Interviewer: What surface of the target does this binder cover?

Designer: A mostly helical patch, with hydrophobic and charged side chains and a short stretch of loop, on an HTH merR-type domain-containing protein from Bacillales. Every structure and effect here is computed, with no experimental confirmation.

Interviewer: The target's sequence is: MKIGQFIKEVETTKDTVRHYEALHLLQPAWENTHRIYGQKEVEDFFVIKEMQSFGLSLTDIQALFHLKRQNGCGNPTLIEGVMTKLEDMREKIEEEEKQIQRKKHQLTETMQAIHLLAGDKNANL

The 67-residue minibinder, our first working design, is: STIERLLSLILGVLYKEIQELIELHRRYYPELSDEEVRRLVVNRIIEAHRAGYGPEEIVRIVRRKAQ

Computed backbone of the complex, before any changes:
């Protein structure tokens, strides 16, 4: 399919598609003077989106696609590269969770202090 | 799912083919939940890879195992 149909099918923008092509994340075939997008490009697009949704940068995703091109499918180096990125993501998510818990604790302590001010008239003469 | 997208990236099995295998297994294993069917297909794909099969053979083997 040509780019106009591809954009509609994957629900994206021309700028996004061109950006991914410039980064070598999408590599559509050429037919005469225009690019042709097939099932592989559809699947690659959604792999890129899935990885971004987990918090991987486009640079990380480029590194994984590079490993795939260099080592081939099913290669232990590619598997290890994917695992490393997933572990990095897990660590980031765990740190974010810790920050949320710290904020919840701080809020609870603040609310308790304000409650004492509002309800403890006899202690503050 | 994320697992199926990553298997497609890593193993070179098209995501569409993984989805077709899931639909086929759903027909042959009506007693299994959608989660159990997905897990069964993923495990069979990984098993075929560990046995040394390439992406085209993996699809053929896993399809045959459902039937």
């Amino acid at each position: 399919m040509k780019i106009g149909q591809f954009i509609k099918e994957v629900e994206t923008t021309k700028d996004t598609v061109r950006h991914y092509e410039a980064l070598h994340l999408l590599q559509p075939a050429w037919e005469n003077t225009h690019r042709i997008y097939g099932q592989k490009e559809v699947e690659d697009f959604f792999v890129i989106k899935e990885m971004q949704s987990f918090g991987l940068s486009l640079t990380d995703i480029q590194a994984l696609f590079h490993l795939k091109r260099q080592n081939g499918c099913g290669n232990p180096t590619l598997i290890e590269g994917v695992m490393t990125k997933l572990e990095d993501m897990r660590e980031k998510i765990e740190e974010e969770e810790k920050q949320i818990q710290r904020k919840k604790h701080q809020l609870t302590e603040t609310m308790q202090a304000i409650h004492l001010l509002a309800g403890d008239k006899n202690a503050n003469l | 799912s994320t697992i199926e997208r990553l298997l497609s990236l890593i193993l070179g099995v098209l995501y569409k083919e993984i989805q077709e295998l899931i639909e086929l297994h759903r027909r042959y294993y009506p007693e299994l939940s959608d989660e159990e069917v997905r897990r069964l297909v993923v495990n069979r794909i990984i098993e075929a890879h560990r046995a040394g099969y390439g992406p085209e053979e993996i699809v053929r083997i896993v399809r045959r195992k459902a039937q």

The first mutant combines I10→A and H49→F. Binder I10 rests against target I79 and V82 and shares a backbone hydrogen bond with target G74, which binder H49 also touches. True or false: the pair would favor binding.

Designer: False; it is predicted to disfavor binding, and no reliable pose emerges. Alanine may leave the hydrophobic patch uncovered, but either mutation could be responsible.

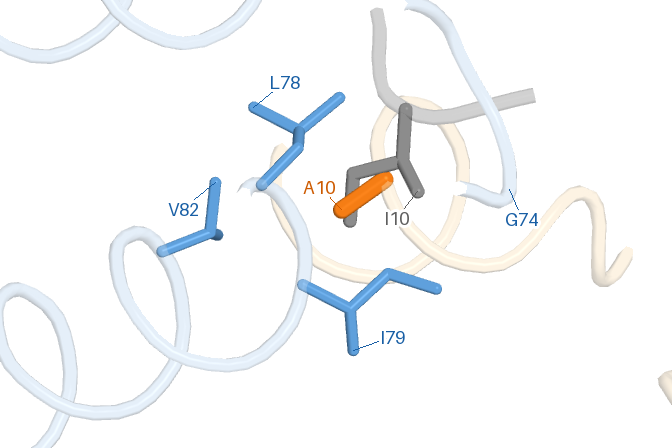
I10→A near target G74, L78, I79 and V82, with the old side chain gray, the new one orange and target residues blue. Each close-up shows one of several predicted models, with close polar atoms joined by dashes; the discussion ignores those that don't recur across predictions.

Interviewer: I need a binder at least as good as the working design. Does I10→G alone, removing the side chain against target I79 and V82, clear that bar?

Designer: No, it is predicted to fall short, with its placement uncertain. Glycine could still make the backbone bond, so the likely losses are isoleucine's packing and some helix stability.

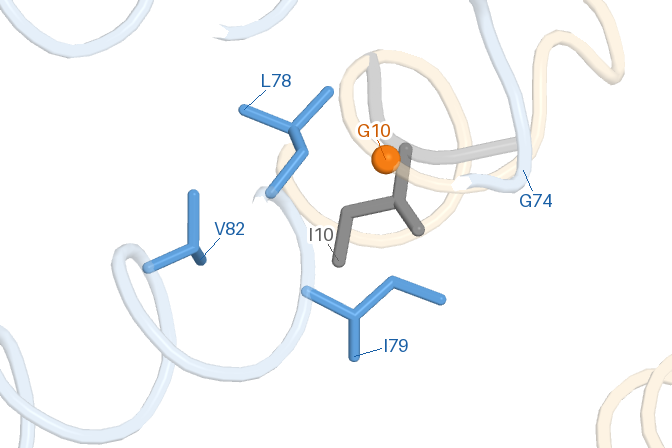
I10→G beside target G74, L78, I79 and V82.

Interviewer: Binder L9, in the first helix, lies against target V47, M51, F65 and K68, with a backbone hydrogen bond to K68. Does L9→E hold on as well?

Designer: No, it is expected to hold on less well, and has no dependable pose. Burying a carboxylate among mostly nonpolar neighbors is probably costly.

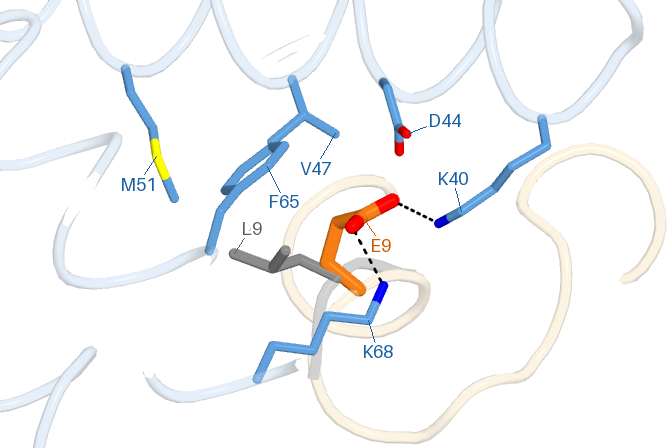
L9→E among target V47, M51, F65 and K68.

Interviewer: Binder R5 lies along target F46, V47 and E50, and binder L6 meets target L86. True or false: R5→F with L6→V would favor binding.

Designer: False; modelled binding weakens, and the new contacts are uncertain. Losing a positive charge beside target E50 could matter, as could putting a short, beta-branched valine in a helix.

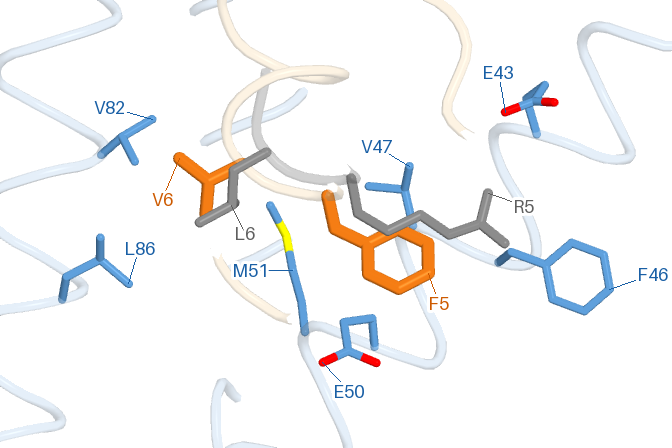
R5→F and L6→V with target F46, V47, E50 and L86.

Interviewer: Binder T2 touches target F54 and hydrogen-bonds to E50, while binder K16 has a backbone bond to target E43. Is T2→F with K16→T at least as good as the working design?

Designer: Yes, it roughly matches it in the prediction, though it isn't carried forward. F2 contacts target E50, M51, F54, L86 and M89, and T16 keeps the backbone bond while touching target Q39. The added packing may be offset by losing the E50 hydrogen bond and binder L9's contact with target M51.

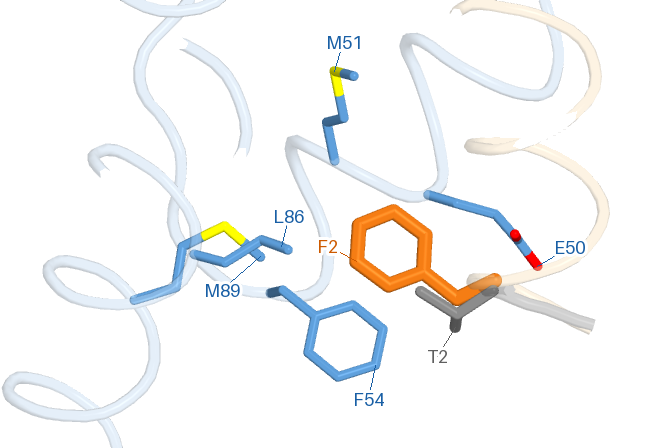
T2→F with target E50, M51, F54, L86 and M89.

Interviewer: G12, in the binder's loop, only grazes target C73. Does G12→M hold on as well?

Designer: No, the computed hold is weaker, with no trustworthy pose. A long hydrophobic side chain may not suit this turn.

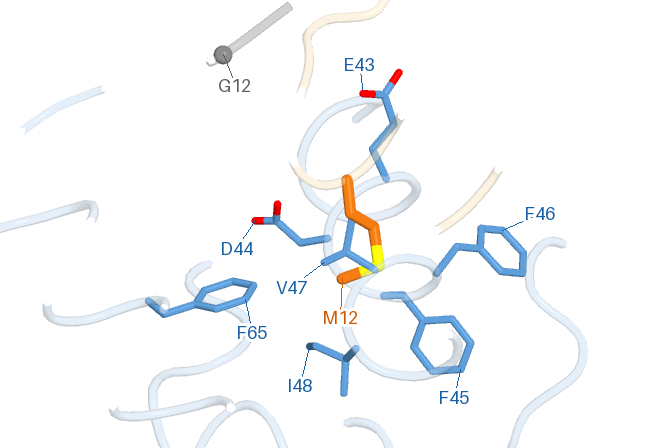
G12→M with target E43, D44, V47 and F65.

Interviewer: Binder L11 brushes target C73 and G74, and binder Y15 meets target E43 through packing and a backbone bond. True or false: L11→E with Y15→L would favor binding.

Designer: False; predicted binding declines and the pose is unresolved. The new charge, the lost ring or both might be the cause.

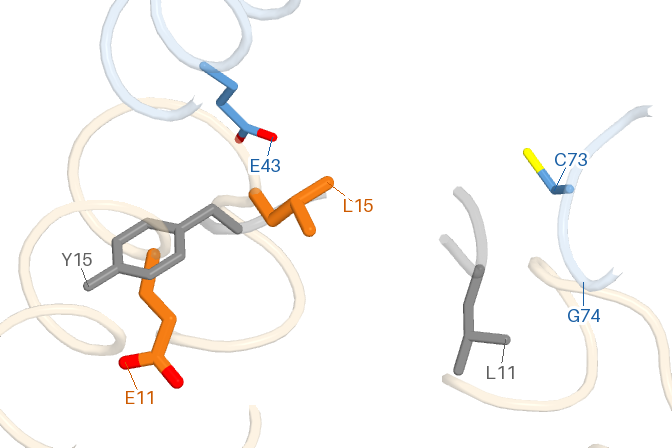
L11→E and Y15→L with target E43, C73 and G74.

Interviewer: L9→A trims the binder side chain lying against target V47, M51, F65 and K68. Does it measure up to the working design?

Designer: No, it is expected to fall short, and can't be placed reliably. Since uncharged alanine also does worse, this position probably needs hydrophobic bulk.

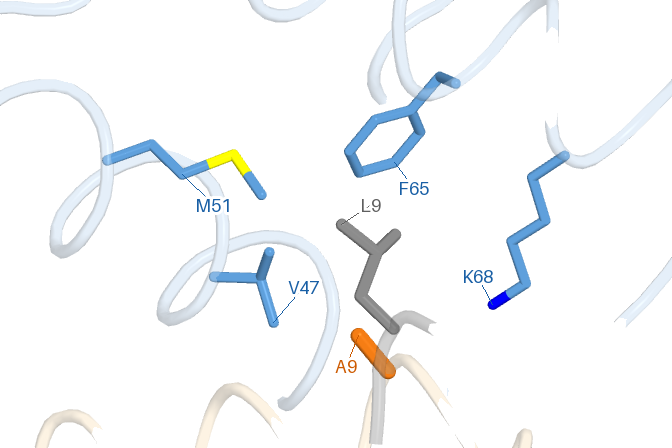
L9→A facing target V47, M51, F65 and K68.

Interviewer: Suppose L9→E, in that same pocket, comes with L6→I, where leucine touches target L86. Is the hold preserved?

Designer: No, it loosens in the prediction, without a clear pose. Glutamate already does worse alone, so I can say only that isoleucine doesn't rescue it.

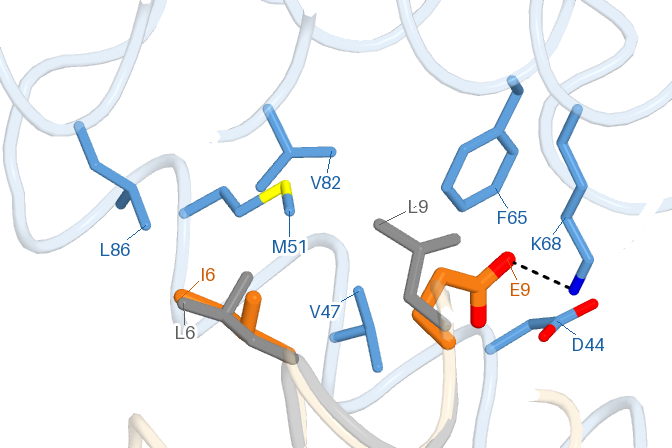
L9→E and L6→I with target V47, M51, F65, V82 and L86.

Interviewer: True or false: L11→Y, replacing the leucine that skims target C73 and G74, would favor binding.

Designer: False; it is modelled as unfavorable, with no settled pose. Leucine's faint contacts don't explain that.

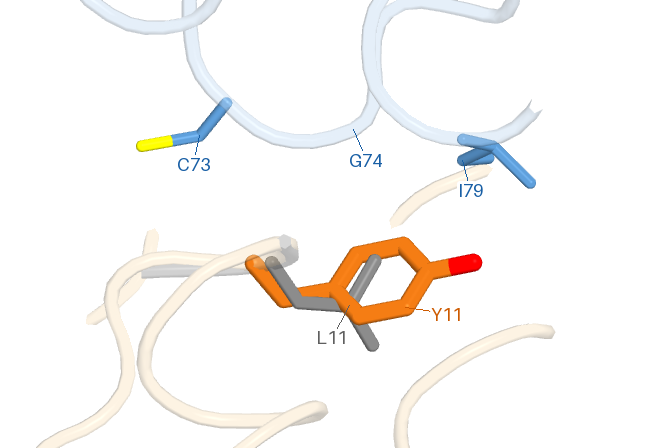
L11→Y near target C73, G74 and I79.

Interviewer: Binder S8, in the first helix, scarcely reaches target E43 and K68. Does S8→Y meet the standard of the working design, still the starting sequence?

Designer: Yes, and it is predicted to surpass it. Y8 lies against target E43, D44 and V47 and hydrogen-bonds to D44, although binder L9 loses its backbone bond to target K68. The ring probably spans a gap that serine cannot, bringing a hydroxyl to the acidic edge. Y8 joins the working design.

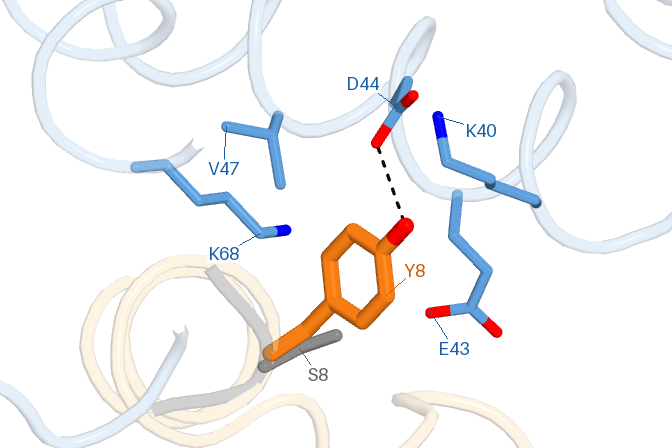
S8→Y with target K40, E43, D44, V47 and K68.

Interviewer: On that background, does L11→I, at the light contact with target C73 and G74, hold on as well?

Designer: No, less well by the computation. Isoleucine grazes the same residues, and binder T2 even gains a backbone bond to target E50, so the contacts don't account for the decline.

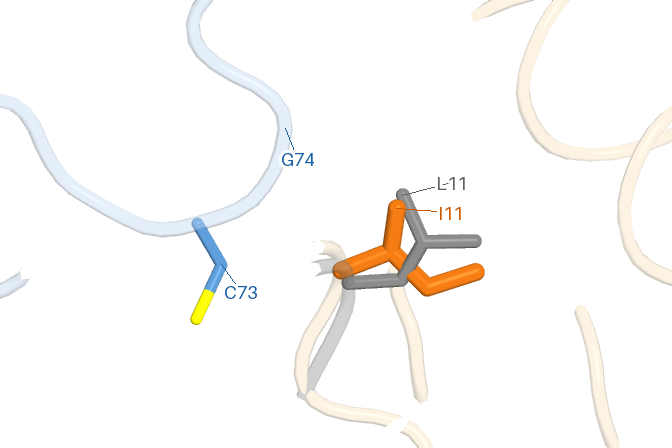
L11→I beside target C73 and G74.

Interviewer: Binder L6 now only brushes target M51, V82 and L86. True or false: L6→F would favor binding.

Designer: True, in the prediction. F6 settles against all three, and binder L9 regains its backbone bond to target K68. The larger ring seems to fill hydrophobic space that leucine leaves open. F6 is kept.

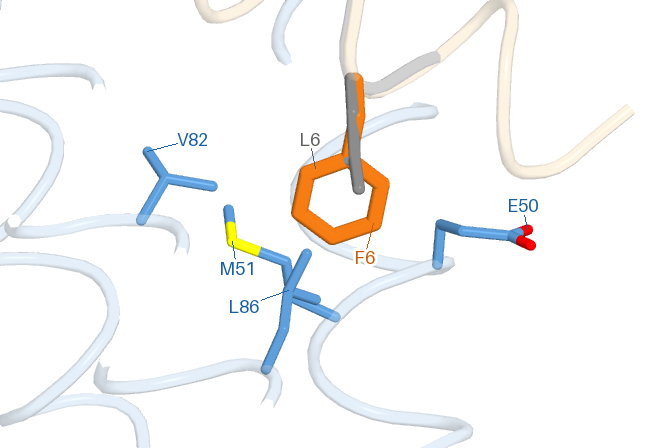
L6→F with target E50, M51, V82 and L86.

Interviewer: L11→M puts an unbranched chain where leucine skims target C73 and G74. Does it clear the bar this working design sets?

Designer: No, it is predicted to fall far short, and no credible pose remains. Such slight contacts offer no explanation for so large a drop.

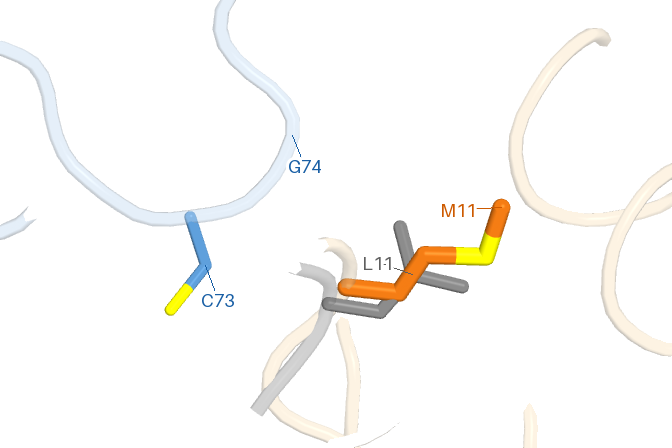
L11→M beside target C73 and G74.

Interviewer: Binder L9 now contacts target M51 and F65, plus K68 through the backbone, and H49 in the binder's third helix touches target G74. Does L9→F with H49→F hold on as well?

Designer: Yes, and the modelled hold is even better. F9 keeps the backbone bond and nestles among target V47, M51, L64, F65, K68 and V82, while F49 covers target G74 and I79. Fuller hydrophobic packing is the likely reason, though neither mutation is tested alone. Both are carried forward.

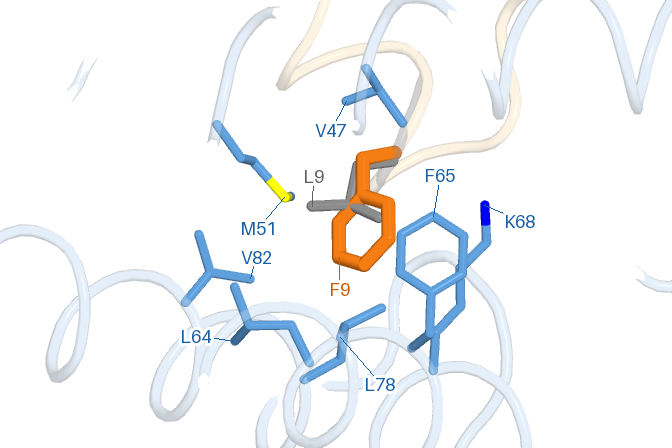
L9→F among target V47, M51, L64, F65, K68 and V82.

Interviewer: In the binder's loop, G12 grazes target C73 and L14 leans on target E43. True or false: G12→N with L14→S would favor binding.

Designer: True; predicted binding improves, and both enter the working design. N12 hydrogen-bonds to target K68 and rests against C73. S14 hydrogen-bonds to target E43, which binder Y15 packs against again. Small polar groups probably suit these charged neighbors, but the credit belongs to the pair.

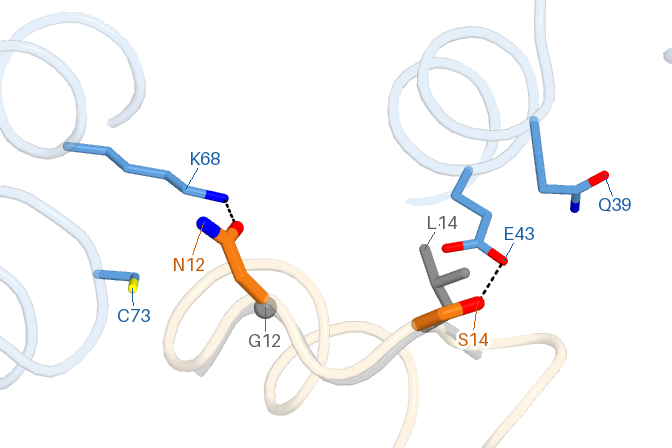
G12→N and L14→S with target Q39, E43, K68 and C73.

Interviewer: Take L11→I, beside target C73 and G74, with S14→N, replacing the serine bonded to target E43. Is that mutant at least as good?

Designer: No, it is computed to fall short. I11 still only brushes its neighbors, and N14 touches E43 without the hydrogen bond. Binder Y8 loses a bond to the target's K40 backbone, and binder Y15 its packing on E43. A disturbed polar network may be why, though L11→I also does worse alone on an earlier background.

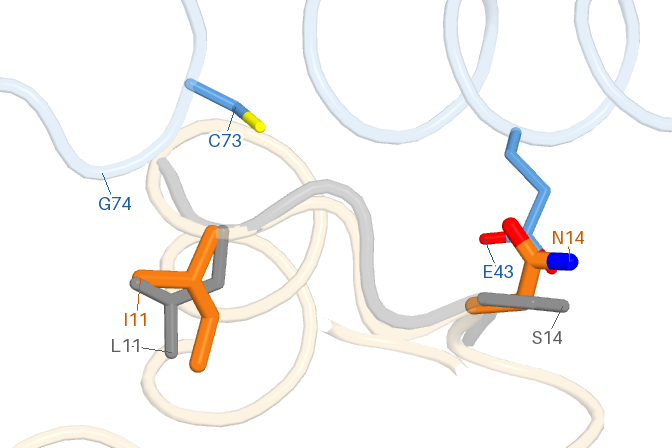
L11→I and S14→N with target E43, C73 and G74.

Interviewer: Does L11→V, shortening the side chain that skims target C73 and G74, keep the hold?

Designer: No, the expected hold is weaker. V11 grazes only C73. Binder Y8 loses its bond to target K40, while target E43 loses its bond from binder S14 and its packing with binder Y15. Leucine may help position the end of the helix and the loop beyond it.

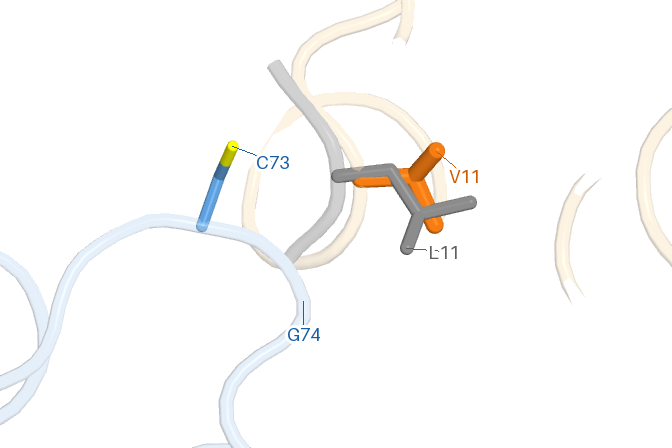
L11→V beside target C73 and G74.

Interviewer: True or false: F6→L, removing the ring against target M51, V82 and L86, would favor binding when paired with L11→D, beside target C73 and G74.

Designer: False; it is predicted to disfavor binding strongly, leaving no reliable pose. It undoes a favorable mutation and puts a charge at a sensitive position, and both probably contribute.

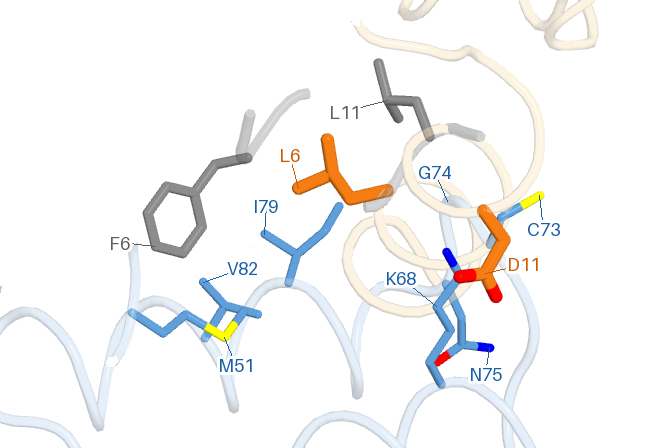
F6→L and L11→D with target M51, C73, G74 and V82.

Interviewer: Which design comes out best overall?

Designer: The one carrying L6→F, S8→Y, L9→F, G12→N, L14→S and H49→F. Its predicted binding is far better than the start's, and its interface is modelled with confidence.

Its sequence is: STIERFLYFILNVSYKEIQELIELHRRYYPELSDEEVRRLVVNRIIEAFRAGYGPEEIVRIVRRKAQ

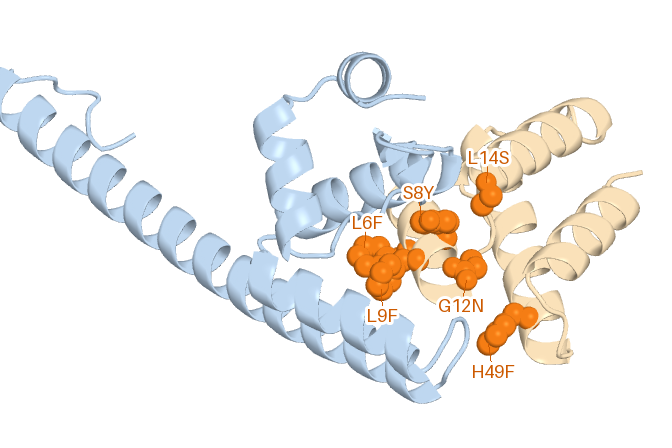
The final complex, with the target pale blue, the binder pale orange and side chains that differ from the start as orange spheres.

Interviewer: So what does this target want from a binder?

Designer: The predictions favor large hydrophobic side chains at the center: binder F6 against target M51, V82 and L86, binder F9 in the pocket around target V47, L64 and F65, and binder I10 and F49 over target G74 and I79.

Around the rim they favor hydrogen bonds from binder to target: Y8 to D44 and the K40 backbone, N12 to K68, S14 to E43 and T2 to E50. Binder Y15 and K16 add backbone bonds to target E43, and binder R5 lies along target F46 and E50.

They disfavor shrinking binder positions 9 or 10, an acid at 9 and methionine at 12. They also favor keeping leucine at 11: it hardly meets the target, yet every mutant that replaces it does worse.